The target is a DUF2690 domain-containing protein from Paenarthrobacter ureafaciens.

Target sequence: MRRFTRRTKLKMASLAASFALAGALGTTLVAPASASAGHTGTDPATTGCASGSFQVDALAVRDQYITGAPQVGATQLMYSPACGTNWVNVYGYANGYKINGYVRSNGYEYGVSAYHAGSGEHTLQLYAPGSVCVYMDYYGFRTSNNLQVHGGSMLYC

Starting binder sequence: MHRRWGLSFPLPRDEERLAAASAAHHRVLREFFDAREGRGSYRHSYDYSLRLEGDRPVFAVEVSLESEAAFRELERRLRAVARRFAA

A model of the two together, with the target as the first chain:
């Protein structure tokens, strides 16, 4: 049913897989993702867990120390029903800011930073299926002086 | 039952003391909410910002907690930070 070969090792290989079927055929077959505690600390994209995932919530990060409180970034909590996992996407909207986002549950914490306008990052994922609670933490800093201008933590069950 | 409260505390005008006071307030929030993790099916949250009210820097915070008693304890701890950095 799904195995492969040749070439490869390669096979199971890459992701910038816009190589023509070279290896002639160095194809990677990925089984459908399934729920497992072993997903904790892995990448939601390469495990297949991001397929079919949805946004649980999104939070604006703003610099409220200046007039207009411009939005300088965002964080977004994602859930994969197929894998029972959660992760946070972090987006930078403005230069001169660092946006941090974290997902936390069951003693694990994974975070990433976005450093400039147009950047987007995601954390590693955490197994916390269904109503098992997770936190999303979000913070914005001015990079010129490391001043934290906005922050928070939300619990989702 | 899940309720929301807002507070704001003056911050020192000196930049180094302002940053230290802001960090101290945040540490109280993080420790308080981490200690309440995992109880029941409600959404605990805090959101804070560094703002100017007029030309006065403040630490503004909005919290969601299960009871007024929980809020009064958090308020007590945050006011202790504010007193420490007053002057």
């Amino acid at each position: 049913m799904r195995r492969f070969t040749r070439r490869t090792k390669l096979k199971m290989a890459s992701l910038a897989a816009s190589f023509a079927l070279a290896g002639a055929l160095g194809t990677t077959l990925v089984a459908p993702a399934s729920a497992s505690a072993g997903h904790t600390g892995t990448d939601p994209a390469t495990t297949g867990c991001a397929s079919g995932s949805f946004q649980v919530d999104a939070l604006a990060v703003r610099d409220q120390y200046i007039t207009g409180a411009p939005q300088v970034g965002a964080t977004q909590l994602m859930y994969s029903p197929a894998c029972g996992t959660n992760w946070v996407n972090v987006y930078g909207y403005a230069n001169g800011y660092k946006i941090n986002g974290y997902v936390r549950s069951n003693g694990y914490e994974y975070g990433v930073s976005a450093y400039h306008a147009g950047s987007g990052e995601h954390t590693l994922q955490l197994y916390a299926p269904g109503s098992v609670c997770v936190y999303m933490d979000y913070y914005g800093f001015r990079t010129s002086n490391n001043l934290q201008v906005h922050g928070g933590s939300m619990l989702y069950c | 039952m899940h309720r929301r409260w807002g507070l704001s505390f003056p911050l020192p005008r000196d930049e180094e003391r302002l940053a230290a006071a802001s960090a101290a307030h945040h540490r109280v929030l993080r420790e308080f909410f981490d200690a309440r993790e995992g109880r029941g099916s409600y959404r605990h949250s805090y959101d804070y910002s560094l703002r100017l009210e007029g030309d006065r820097p403040v630490f503004a915070v909005e919290v969601s907690l299960e009871s007024e008693a929980a809020f009064r304890e958090l308020e007590r701890r945050l006011r202790a930070v504010a007193r420490r950095f007053a002057a």

All structures and outcomes described here are computed predictions, and none has been measured.

The first variant applies E15H+S49T to the starting design, the initial reference. Binder E15, in helix 1, hydrogen bonds to target N145, and S49, in strand 2, rests against target Q64. The pair is predicted to diminish binding sharply. No reliable bound arrangement emerges, so the contacts cannot show which change is responsible.

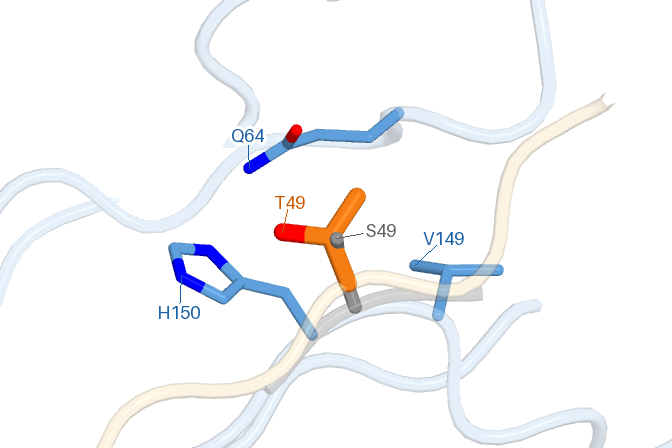
S49T laid onto the reference pose near target Q64, V149 and H150, with the old side chain gray, the new one orange and target residues blue. Here and below, any dashes link polar atoms that lie close in one sampled model; some don't hold up in repeat predictions, and the text doesn't count them.

L50P replaces a strand 2 leucine that packs against target Y65 and L147 and forms backbone hydrogen bonds with target Y65 and V149. This change is expected to reduce affinity. Proline touches target Q64, Y65 and V149 but loses the backbone bonds and the L147 contact. Lacking an amide hydrogen, it probably cannot sustain the strand pairing.

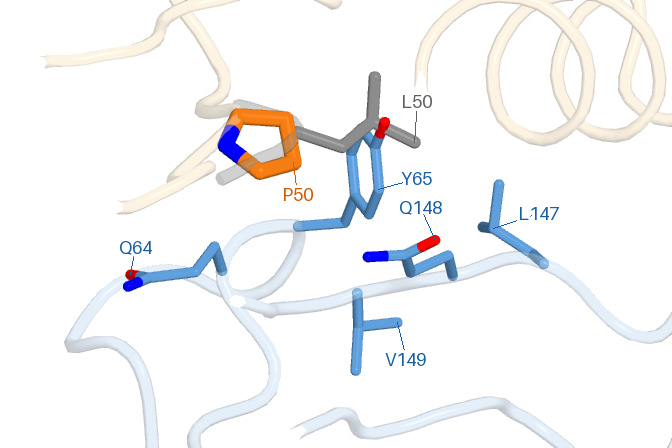
L50P with target Q64, Y65, L147, Q148 and V149.

Y48F removes the hydroxyl from a strand 2 tyrosine that hydrogen bonds to target Q148, lies against Q148, H150 and G151, and pairs with the G151 backbone. Binding is predicted to gain a boost, and the variant becomes the reference. Phenylalanine keeps the packing and backbone pairing, giving up only the Q148 hydrogen bond. The ring seems to be what matters, and the hydroxyl may cost more to shield from water than its bond repays.

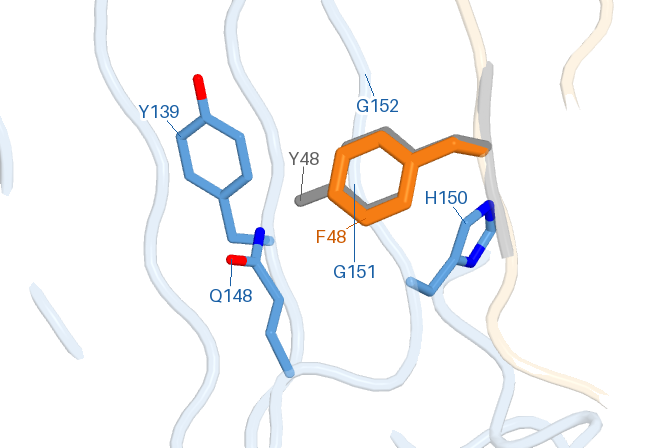
Y48F with target Y139, Q148, H150, G151 and G152.

In H26G+D47Y, the helix 1 histidine previously packed on target Y139, and the strand 2 aspartate hydrogen bonded to target Y138 and H150. The variant is expected to reduce affinity greatly and yields no dependable complex. Glycine may loosen the helix, or tyrosine may crowd a polar site suited to aspartate, but the effects cannot be separated.

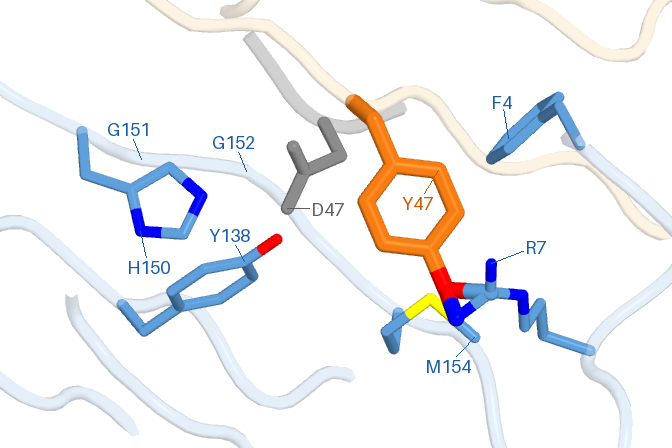
D47Y among target residues including Y138, H150 and M154.

H26Y puts a larger ring in place of the same histidine beside target Y139. Predicted binding is essentially unchanged, and the reference stays. Tyrosine keeps the packing and adds a hydrogen bond to Y139, which binder F48 now also touches. Either ring appears adequate here.

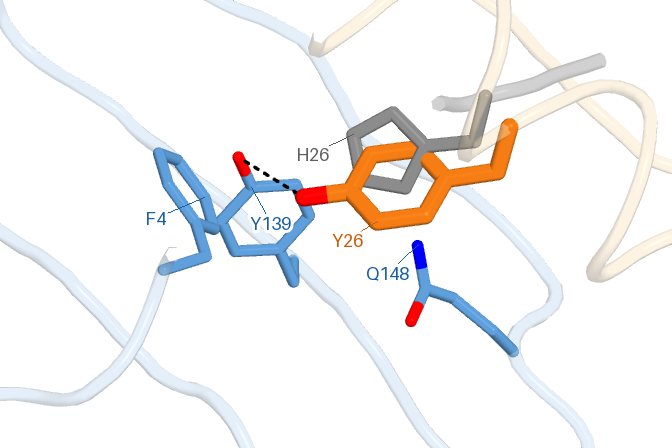
H26Y with target F4, Y139 and Q148.

E37R+F48Y alters a loop glutamate lying against target Y135 and the phenylalanine covering target Q148, H150 and G151. Together they are predicted to diminish binding. Arginine still meets Y135, while the restored tyrosine neither packs on Q148 nor regains its hydrogen bond. This agrees with the earlier preference for phenylalanine, although arginine may contribute.

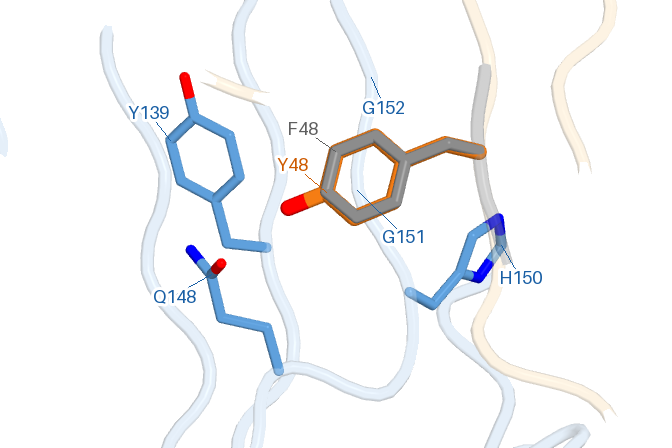
F48Y with target Y139, Q148, H150, G151 and G152.

R43A+L50H changes a loop arginine that only grazes target L155, along with the leucine that pairs with target Y65 and V149 and packs on L147. A large reduction in affinity is expected. Alanine makes only faint contact. Histidine keeps the V149 backbone bond and adds a bond to the target Q148 backbone, but loses the Y65 backbone bond and L147 packing. Binder R30 also sits near the like-charged target R104. A polar ring may fit poorly in the leucine's hydrophobic site, though neither change is isolated.

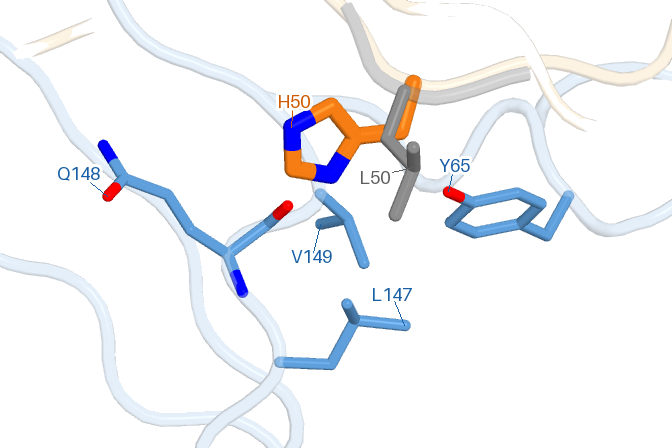
L50H with target Y65, L147, Q148 and V149.

E37P+S45L replaces the glutamate against target Y135 and a strand 2 serine against target M154. This combination is expected to enhance affinity and is carried forward as the reference. Proline scarcely reaches Y135, while leucine packs on target Y135 and L155 and pairs with the S153 backbone. The binder loop gains hydrogen bonds from the G38 backbone to target Y135, from S41 to the target C157 backbone, and between the backbones of Y42 and target L155. Leucine plausibly covers a hydrophobic patch while proline shapes the loop, so the credit belongs to the pair.

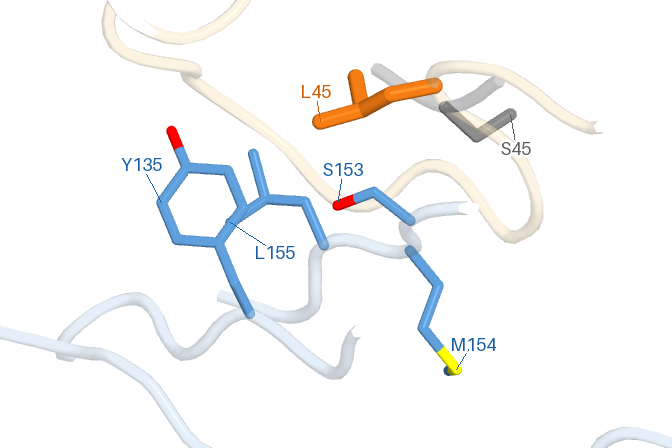
S45L with target Y135, S153, M154 and L155.

A19S changes a helix 1 alanine that just brushes target L147. No real shift in affinity is expected, and the change is not kept. Serine makes no lasting target contact, suggesting that this position is peripheral.

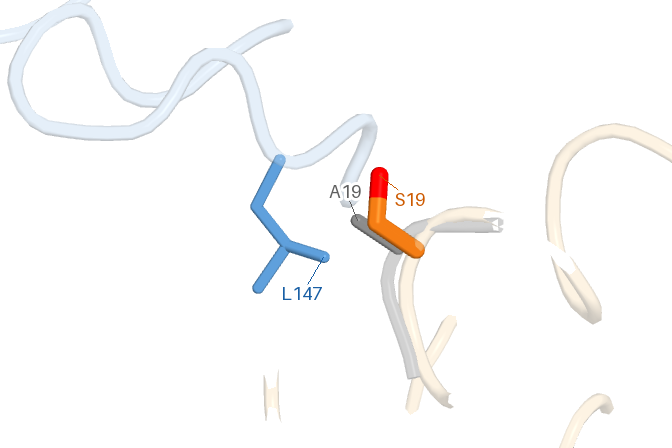
A19S with target L147.

F48K+L52Y replaces two strand 2 residues, the ring over target Q148, H150 and G151 and a leucine against target Y65. The predicted result is greatly diminished binding. No credible pose is found. Exchanging a flat hydrophobic ring for a flexible, charged chain is a plausible cause, but the bulkier tyrosine could also interfere.

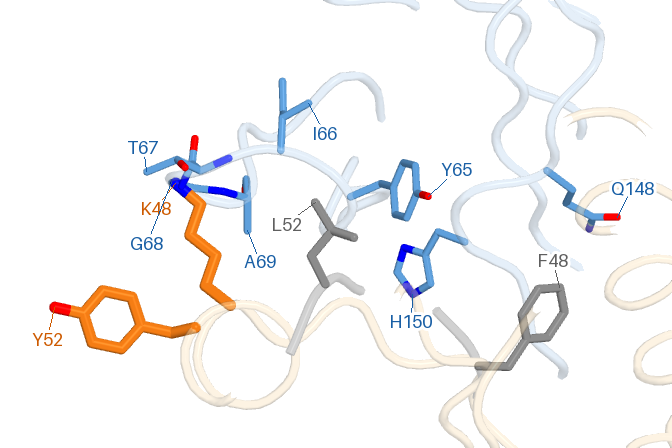
F48K+L52Y laid onto the reference pose, with target Y65 through A69, Q148 and H150.

S49K+L50Y changes the serine beside target Q64 and the leucine that contacts target Y65, L147 and V149. Affinity is expected to be reduced. Lysine retains the Q64 contact, whereas tyrosine packs on target Y65 and Q148 without the backbone bonds or L147 contact. Binder R30 gains a salt bridge to target E109, and R43 loses the one it has in the reference with target D57. As with proline and histidine at position 50, disrupted strand pairing is a likely contributor.

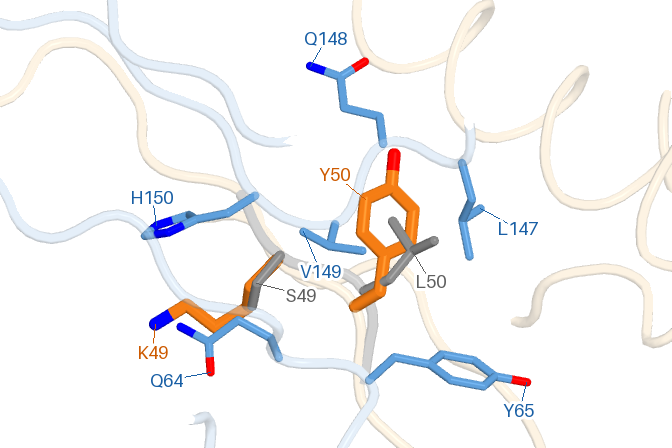
S49K+L50Y with target Q64, Y65 and L147 through H150.

L18N makes a polar residue of a helix 1 leucine that leans on target Y65 and L147. It is predicted to leave binding about level, so the reference holds. Asparagine trades that packing for a hydrogen bond to Y65. The binder loop loses its links to target D57, L155 and C157, while H26 bonds to target Y139 and R30 to target E109. These gains and losses may offset each other.

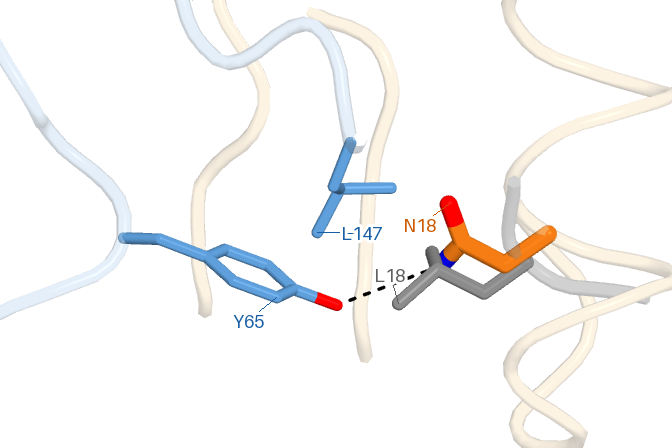
L18N with target Y65 and L147.

L45S+F48M removes the leucine that packs on target Y135 and L155 and pairs with S153, together with the ring over target Q148, H150 and G151. This variant is predicted to diminish binding. Methionine preserves the ring's contacts, but serine touches only target M154, and the loop loses its bonds to target D57 and C157. The lost leucine packing offers the more visible explanation, though methionine may also fit less snugly than a ring.

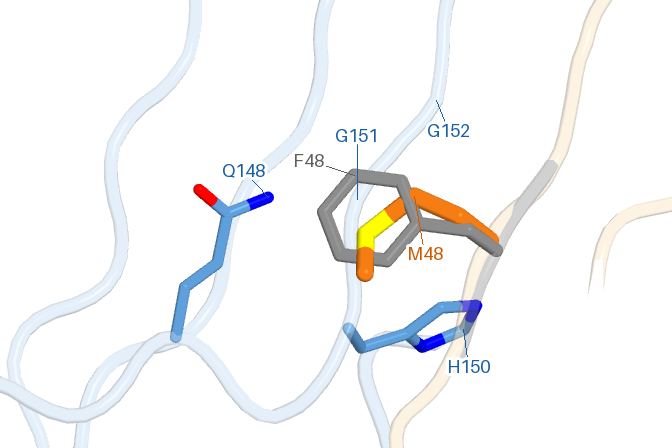
F48M with target Q148, H150, G151 and G152.

R43K+R51F changes the loop arginine, which forms a salt bridge with target D57 and bonds to the A58 backbone, and a strand 2 arginine against target Q64. Expected affinity is much the same, and neither change is adopted. Lysine gives up those bonds and pairs with the target L155 backbone in place of binder Y42, while phenylalanine still touches Q64. The salt bridge therefore seems dispensable in this setting.

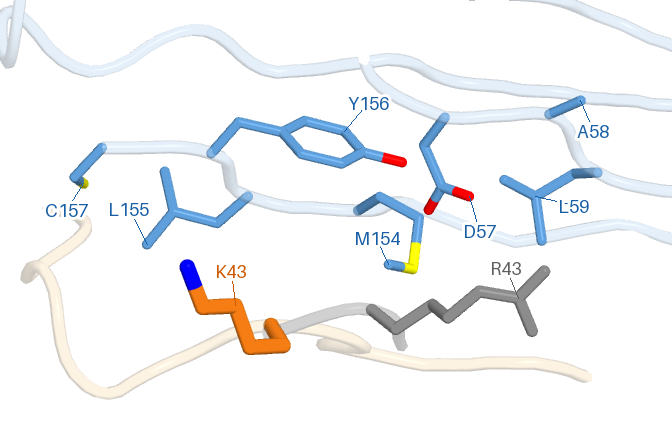
R43K with target D57 through L59 and M154 through C157.

R30Y+R36W replaces a helix 1 arginine with no consistent target contact and a loop arginine at the fringe of target Y135. The changes are expected to reduce affinity. Tyrosine only skims target E109, D137 and Y139, and tryptophan finds no stable partner. The loop's hydrogen bonds to target Y135, L155 and C157 disappear, so the added rings may unsettle it while burying little surface.

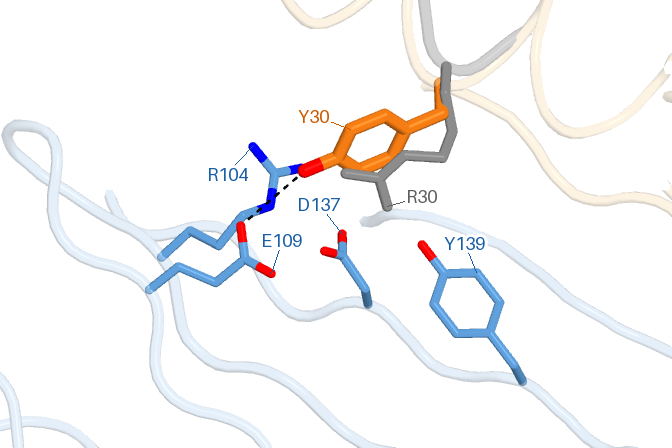
R30Y with target R104, E109, D137 and Y139.

The best design overall carries E37P+S45L+Y48F. It has a confidently modelled interface and is expected to enhance affinity greatly over the start.

Final binder sequence: MHRRWGLSFPLPRDEERLAAASAAHHRVLREFFDARPGRGSYRHLYDFSLRLEGDRPVFAVEVSLESEAAFRELERRLRAVARRFAA

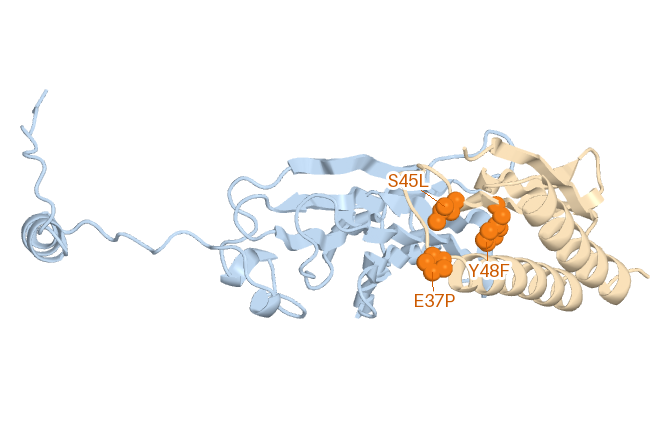
The final complex, with the target pale blue, the binder pale orange and side chains that differ from the start as orange spheres.

The predictions favor a binder whose strand 2 pairs with the target backbone at S153, G151, V149 and Y65, using binder positions 45, 46, 48 and 50. They favor leucine at 50 against target Y65 and L147, phenylalanine at 48 over target Q148, H150 and G151, and leucine at 45 on target Y135 and L155, accompanied by proline at 37. Binder D47 supplies polar contacts to target Y138 and H150, and E15 and L52 contact target N145 and Y65, although none of the three is tested alone. Position 26 accepts histidine or tyrosine, and positions 18, 19, 43 and 51 tolerate some variation. The predictions argue against proline at 50 and a hydroxyl on the ring at 48. Less certainly, because the evidence comes from paired changes, they also disfavor rings at 47 or 50, lysine at 48, glycine at 26 and bulky aromatics at 30 and 36.